# Mutating a minibinder against a DUF5615 family PIN-like protein

Our target is a DUF5615 family PIN-like protein from a Candidatus Gottesmanbacteria bacterium.

Here is the target sequence: MRHRRFKLLLDENMAPRERFPILNSRHDVRHLVHDLNLSGITDDQVYAIARKTRRIIVTFNRKHFAPMSGKSKETGIFAVSPTISNGQIDTKVVALLSHHPPLFFYGKIQMITGSI

And here is the starting binder, our first working design: SEEERKKLLDKADDNLFYAEMYYALAKDFPKNKKAKKWRKKLKKYYKKFLKYYKKGDPEDDEDYGEEEIEKELNDEELLEIIGKAMEKWRKKHQ

Computed backbone of the complex, before any changes:
């Protein structure tokens, strides 16, 4: 069985990857703090790491990451509404990833909300 | 064994990830007060990557900077050598 495995980077304010079990089981998920032991770094530093490691950033902080979204085609941004549950994030991100080729998300920002 | 080879390559991948992380921080933020620490971590994890990778894929005889990183290097030389080597590795395996 073969399916695409995306590389994701959860920023500091996201729950640990264990709270996204479907996403974590199907894709390569790392959490900035809980898996990588990096706390208190700036959004620019998070973007630099994601760019170098070719990981898509998952964040609640749309305001700070949206202006960065077009600067590099080596990463992408999933801006998640803080109003949805971890279970909703899990299923919605998995569904989004399953419907697109890998390069679709790079250089762009995707909004993940409770509607639709 | 094939199982031992896979374990070595998995360890190489883990260490390369940390090397890339610290490379990005040190390269893009050289004036940060932690930049010296990041460069030390970069060198540490890159050396571990080379150790495991060469054991896990001994048929790959490409030059990934093994001898160069053992020399006395200034900050710019360290970043250049490791950065070029990681890019070469990624291009060959991606």
């Amino acid at each position: 069985m073969r399916h695409r495995r995306f590389k994701l980077l959860l920023d500091e304010n996201m729950a640990p990857r264990e709270r996204f079990p479907i996403l974590n089981s199907r894709h390569d998920v790392r959490h900035l703090v809980h898996d990588l032991n990096l706390s208190g770094i700036t959004d620019d530093q998070v973007y630099a790491i994601a760019r170098k490691t070719r990981r898509i950033i998952v964040t609640f902080n749309r305001k700070h990451f949206a202006p960065m979204s077009g600067k590099s085609k080596e990463t992408g941004i999933f801006a998640v509404s803080p109003t949805i549950s971890n279970g909703q994030i899990d299923t919605k991100v998995v569904a989004l990833l399953s419907h697109h080729p890998p390069l679709f998300f790079y250089g762009k920002i995707q909004m993940i909300t409770g509607s639709i | 064994s094939e199982e031992e080879r896979k374990k070595l390559l998995d360890k190489a991948d883990d260490n390369l990830f940390y090397a890339e992380m610290y490379y990005a921080l040190a390269k893009d933020f050289p004036k940060n007060k932690k930049a010296k620490k990041w460069r030390k971590k970069l060198k540490k994890y890159y050396k571990k990557f080379l150790k495991y990778y060469k054991k896990g894929d001994p048929e790959d005889d490409e030059d990934y900077g093994e001898e160069e990183i053992e020399k006395e290097l200034n900050d710019e030389e360290l970043l250049e050598i490791i950065g070029k080597a990681m890019e070469k590795w990624r291009k060959k395996h991606q």

Every structure and outcome we discuss is a computer prediction, with no laboratory measurement behind it.

## A24D/F29T

Under A24D/F29T, the predicted affinity of this binder drops sharply. In the working design, A24 on the binder's first helix lies against the target's A48 and K52, while F29, in the following loop, rests on the target's D44, Q45 and A48. The mutant has no reliable placement on the target. Crowding a carboxylate into a close contact could be costly, and so could trading a broad ring for a small polar group, but we cannot separate the two.

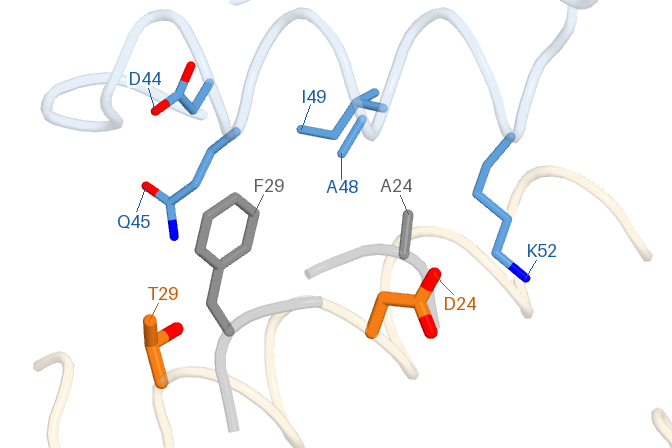
A24D/F29T beside target D44, Q45, A48, I49 and K52, with old side chains in gray, new ones in orange and target residues in blue. Here and below, any dashes link polar atoms that lie close in one sampled model; only those that persist from model to model count as bonds in the text.

## F29Y

With F29Y in place, the binder is predicted to fall far short of the working design. We add just a hydroxyl to the ring that covers the target's D44, Q45 and A48, and the complex becomes uncertain. Perhaps that hydroxyl lacks room or a hydrogen-bonding partner, though the contacts don't tell us.

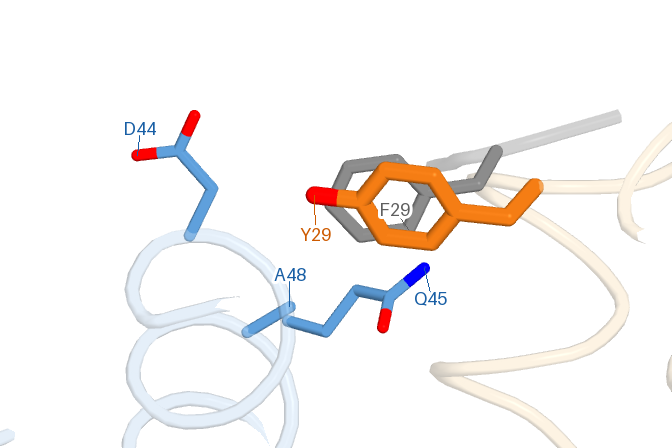
F29Y with target residues D44, Q45 and A48.

## Y23F

Of the two, the working design and the Y23F mutant, neither is predicted to be the better binder. This first-helix residue leans on the target's K52 both before and after. The ring presumably supplies the contact, with little help from the hydroxyl. Having gained nothing, we keep Y23.

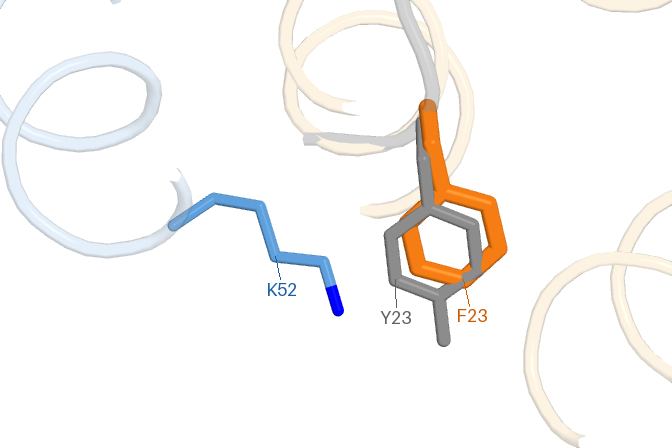
Y23F next to the target's K52.

## F17W

The complex between the target and the F17W mutant is predicted to be far weaker than that of the working design. F17, earlier on the same helix, nestles among the target's L36, T53 and R55. With tryptophan there, no dependable binding arrangement emerges. The site probably cannot accommodate the larger double ring.

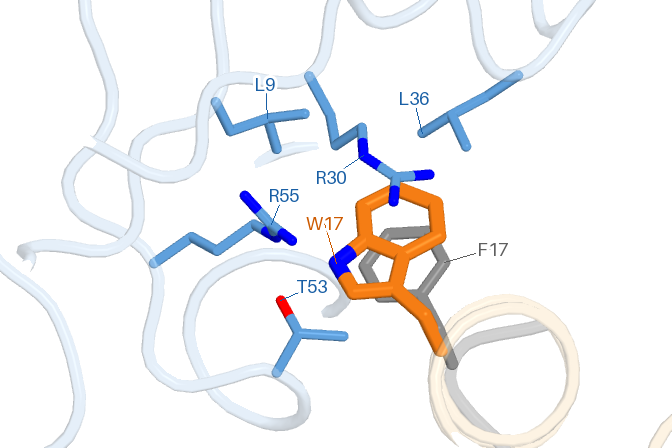
F17W among target residues L9, R30, L36, T53 and R55.

## A24F

The binder bearing A24F is expected to stick to the target much worse than the working design. Where alanine offers a single methyl to the target's A48 and K52, we now have a whole ring, and the binder's position becomes unclear. I read this as a lack of space: the two helices come close here, and a large side chain would hold them apart.

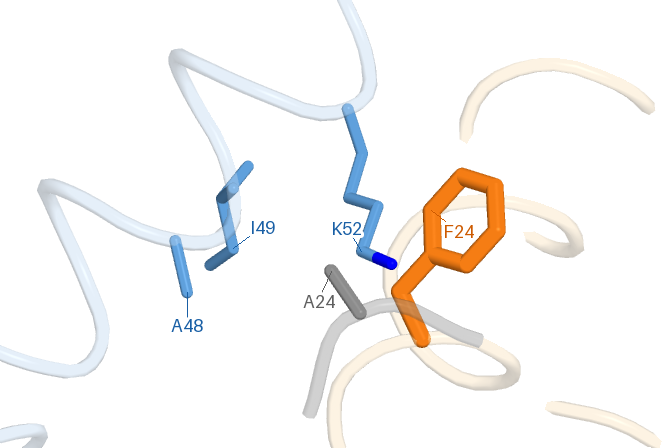
A24F facing the target's A48, I49 and K52.

## A24S

As a variant of the working design, A24S is a far weaker binder in the prediction. Serine is only slightly larger than alanine, yet the close fit against the target's A48 and K52 again gives way to an uncertain complex. So bulk is unlikely to be the whole story. A hydroxyl is costly to bury, and serine favors helices less than alanine does. Taken together, the mutants suggest that this position needs to be both small and nonpolar.

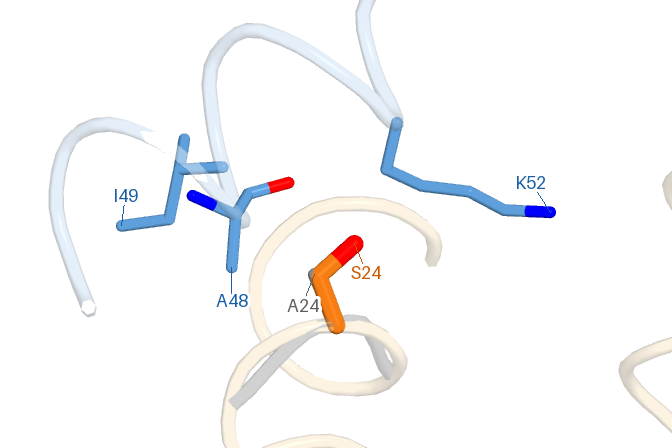
A24S, superimposed on the working design's pose, with target A48, I49 and K52.

## M21L

Under M21L, the computed affinity falls steeply. The binder's M21 reaches from the first helix into a hydrophobic patch formed by the target's L36, L38 and I49. Leucine is hydrophobic too, but this mutant finds no convincing way to dock. Shape may be what matters: methionine is long and flexible and can thread between side chains, whereas leucine is shorter and branched.

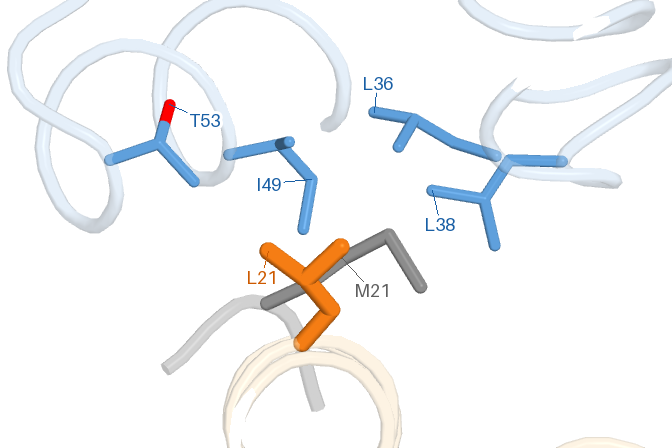
M21L near target residues L36, L38, I49 and T53.

## Y18T/F29M

With Y18T/F29M in place, the modelled binder badly underperforms the working design. The binder's Y18, on the first helix, lies against the target's L36 and hydrogen-bonds to the backbone of D35. Threonine is probably too short to do the same. Meanwhile, methionine replaces the flat ring over the target's D44, Q45 and A48. The mutant cannot be placed with confidence, and either mutation might be responsible.

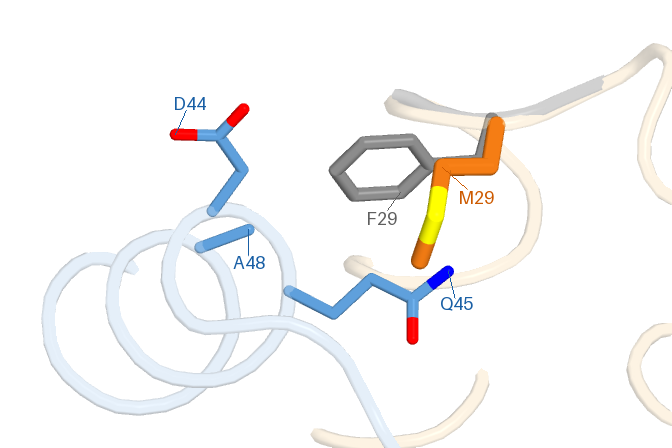
The F29M mutation of Y18T/F29M, overlaid on the working design's pose, with target D44, Q45 and A48.

## F17A/F29M

Between the working design and F17A/F29M, the better predicted binder is the working design, by a wide margin. Alanine removes the ring that meets the target's L36, T53 and R55, and methionine again removes the one at D44, Q45 and A48. We thus lose an aromatic contact at each end of the binding stretch, and no trustworthy complex remains. This pair cannot tell us what alanine would do alone.

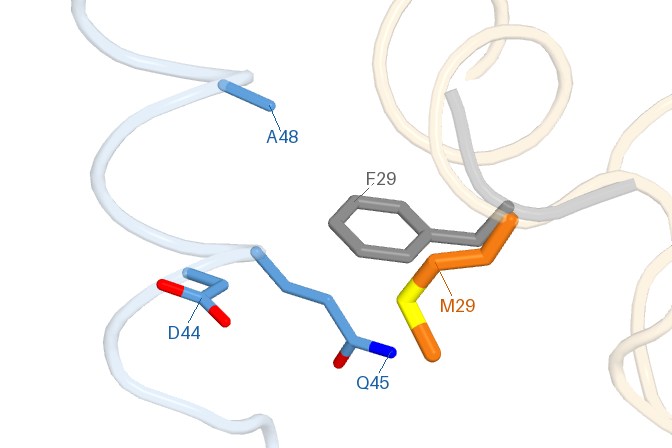
The F29M mutation of F17A/F29M, set onto the working design's pose, beside target D44, Q45 and A48.

## D28E

The D28E mutant is predicted to form a tighter complex with the target than the working design does. At the end of the binder's first helix, D28 touches the target's A48 and forms a salt bridge with R51. Glutamate keeps that bridge, although the A48 contact is not evident in this prediction. Its extra methylene may let the carboxylate meet the arginine more comfortably, and glutamate also tends to suit helices better. We carry D28E into the working design.

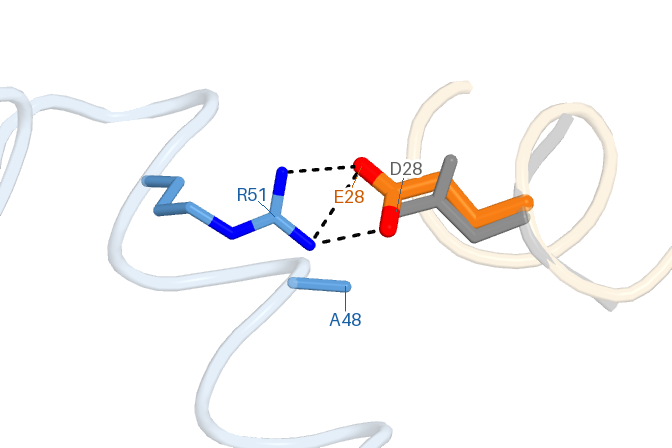
D28E with the target's A48 and R51.

## E70D

The binder bearing E70D is expected to hold the target about as well as the working design. Position 70 is on the binder's third helix, and neither acid makes lasting contact with the target. Shortening a side chain away from the interface, with the charge preserved, seems to matter little. E70 stays.

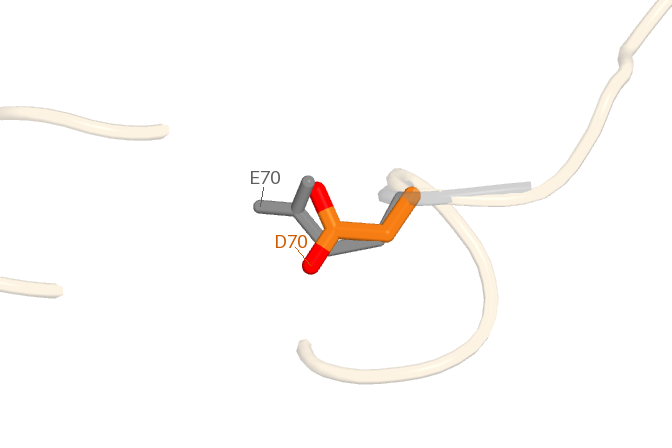
E70D, with no target residue near enough to draw.

## E28H

As a variant of the working design, E28H is predicted to bind far more weakly. The salt bridge to the target's R51 disappears, and histidine only grazes A48. The binder's L25 picks up a contact with the target's L38, but that apparently does not compensate. Since both aspartate and glutamate pair with R51, we can infer that negative charge is valuable here.

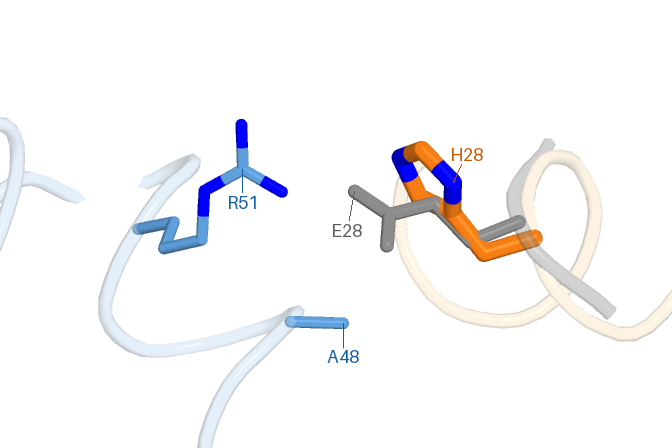
E28H alongside target residues A48 and R51.

## Y18F/E66K

Under Y18F/E66K, the predicted affinity rises. The binder's F18 still lies against the target's L36, but gives up the hydrogen bond to the backbone of D35. Position 66, on the third helix, has no persistent target contact as either glutamate or lysine.

That hydrogen bond therefore looks dispensable, at least in this combination. The contacts don't explain the gain, however, and we cannot assign it to either mutation. Both join D28E in the working design.

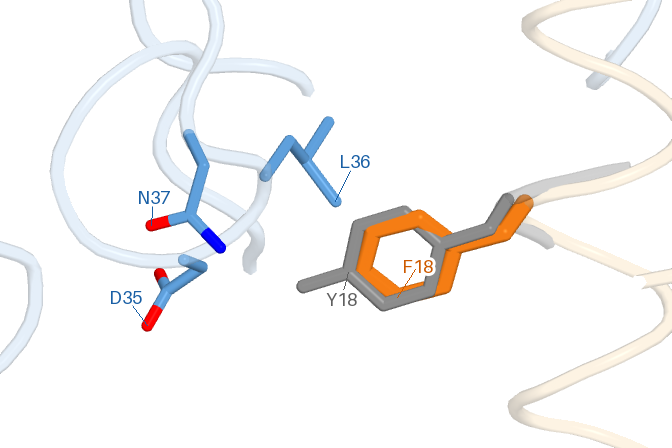
The Y18F mutation of Y18F/E66K, with target D35, L36 and N37.

## M21K

With M21K in place, the binder is predicted to do far worse than the working design, and its location on the target becomes uncertain. Lysine is long and unbranched, like methionine, but it would bring a charge into the patch of L36, L38 and I49 on the target. Recall that leucine offers hydrophobicity with a different shape and also fares poorly. This site seems to want methionine's shape and nonpolar character together.

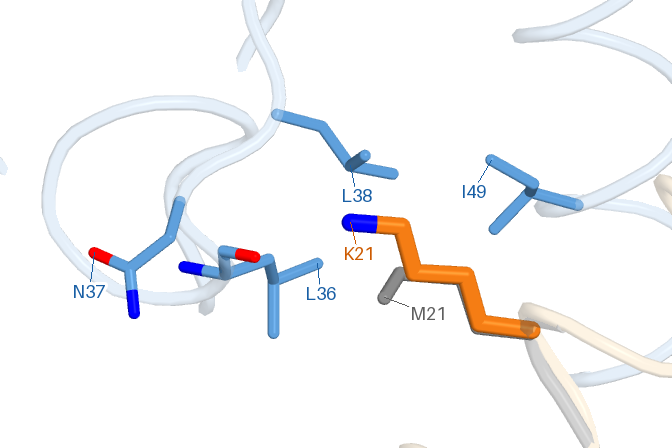
M21K, superimposed on the working design's pose, near target L36, N37, L38 and I49.

## F17L

Of the working design and the F17L mutant, the better predicted binder is the mutant, by a long way. Leucine keeps phenylalanine's contacts with the target's L36, T53 and R55, and adds one with R30, on a target strand. A more compact hydrophobic side chain may settle more snugly here, which would also fit the poor result with tryptophan. F17L goes into the working design.

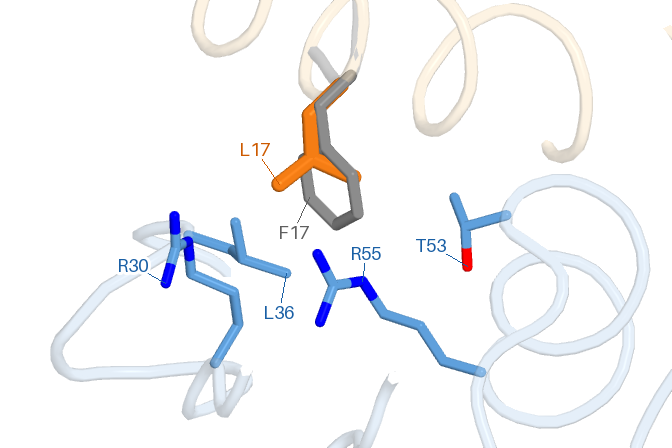
F17L among the target's R30, L36, T53 and R55.

## Y22F

The complex between the target and the Y22F mutant is predicted to be about as tight as that of the working design. Either ring, projecting from the binder's first helix, only brushes the target's L38. At the fringe of the interface, the hydroxyl appears to make little difference, and we keep Y22.

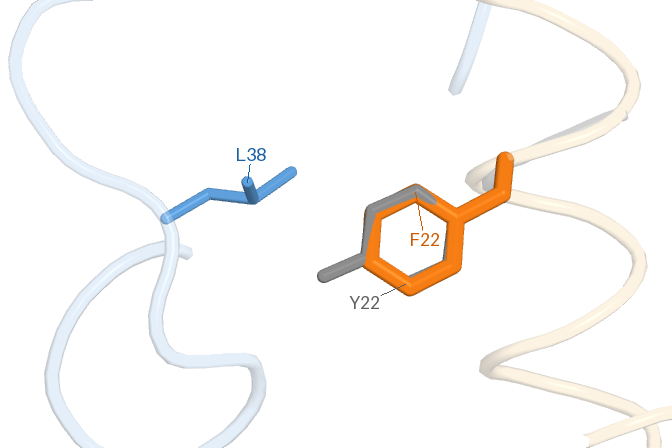
Y22F near the target's L38.

## L17Y/N32H

The binder bearing L17Y/N32H is expected to grip the target much less well than the working design. Tyrosine still meets the target's L36, T53 and R55, and even hydrogen-bonds to R55, but the R30 contact is lost. In the binder's loop, residue 32 skims the target's Q45 as either asparagine or histidine. Elsewhere, the binder's R90 no longer sits near the like-charged R54 of the target.

Notice that a new hydrogen bond and one less potential repulsion do not guarantee an improvement. The result agrees with a preference for leucine over rings at position 17, although N32H could share the responsibility.

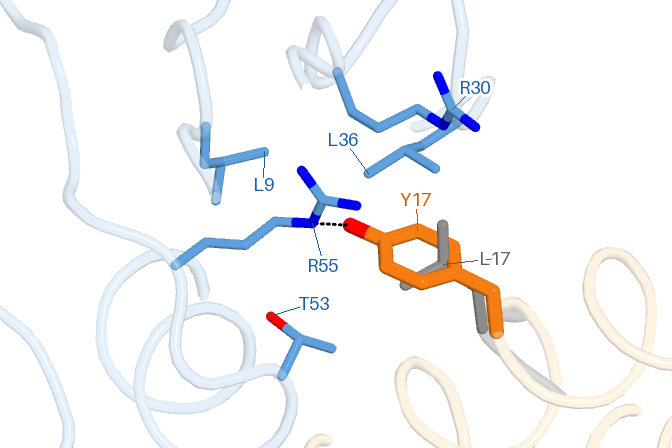
The L17Y mutation of L17Y/N32H, with target L9, R30, L36, T53 and R55.

## F29M

As a variant of the working design, F29M is a much weaker predicted binder. With methionine in place of the ring on the target's D44, Q45 and A48, the binder has no well-defined seat. A flexible chain probably cannot reproduce that flat contact. This mutation may therefore have been enough to undermine both earlier double mutants containing it, so they say little about Y18T or F17A.

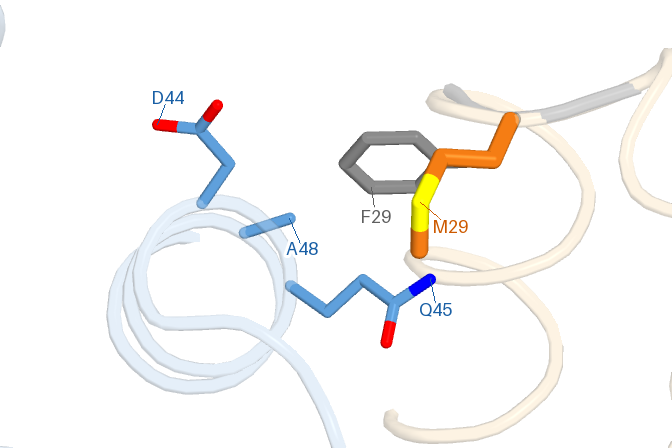
F29M, overlaid on the working design's pose, with target D44, Q45 and A48.

## What this target wants from a binder

Our best design overall carries F17L/Y18F/D28E/E66K. It is predicted to bind far better than the starting design, with a confidently modelled interface.

Here is its sequence: SEEERKKLLDKADDNLLFAEMYYALAKEFPKNKKAKKWRKKLKKYYKKFLKYYKKGDPEDDEDYGKEEIEKELNDEELLEIIGKAMEKWRKKHQ

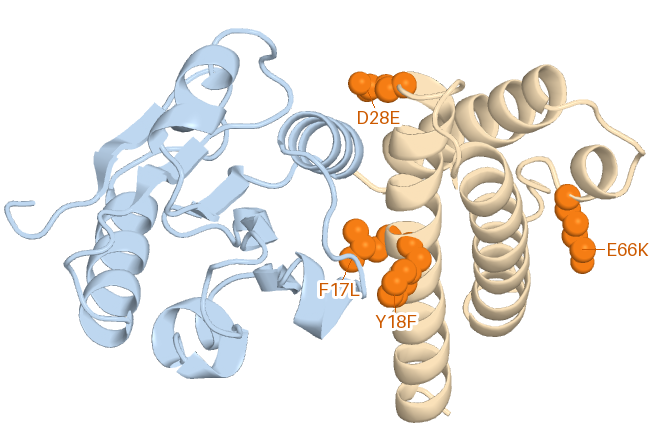
The whole final complex, with the target in pale blue, the binder in pale orange and side chains that differ from the start as orange spheres.

The predictions favor an interface carried by the binder's first helix and the loop after it, with closely fitted nonpolar side chains. They favor leucine at 17, against the target's R30, L36, T53 and R55, and methionine at 21, in the patch of L36, L38 and I49. At 24 they favor alanine, tucked against the target's A48 and K52, and at 29 phenylalanine, over D44, Q45 and A48. At 28 they favor an acid, preferably glutamate, which in the final model pairs with the target's R51 and also touches A48.

Around this core, the binder's F18 covers the target's L36, and either tyrosine or phenylalanine serves at 22 and 23. The binder's E20 meets the target's K52, its L25 meets Q45 and I49, and its R90 lies against R54 despite the like charge, but these positions remain untested.

The predictions argue against bulky rings at 17, leucine or lysine at 21, added bulk or polarity at 24, loss of the acid at 28, and replacing the phenylalanine at 29. At these positions, even a seemingly conservative mutation can change predicted binding a great deal, so shape deserves as much attention as chemical class.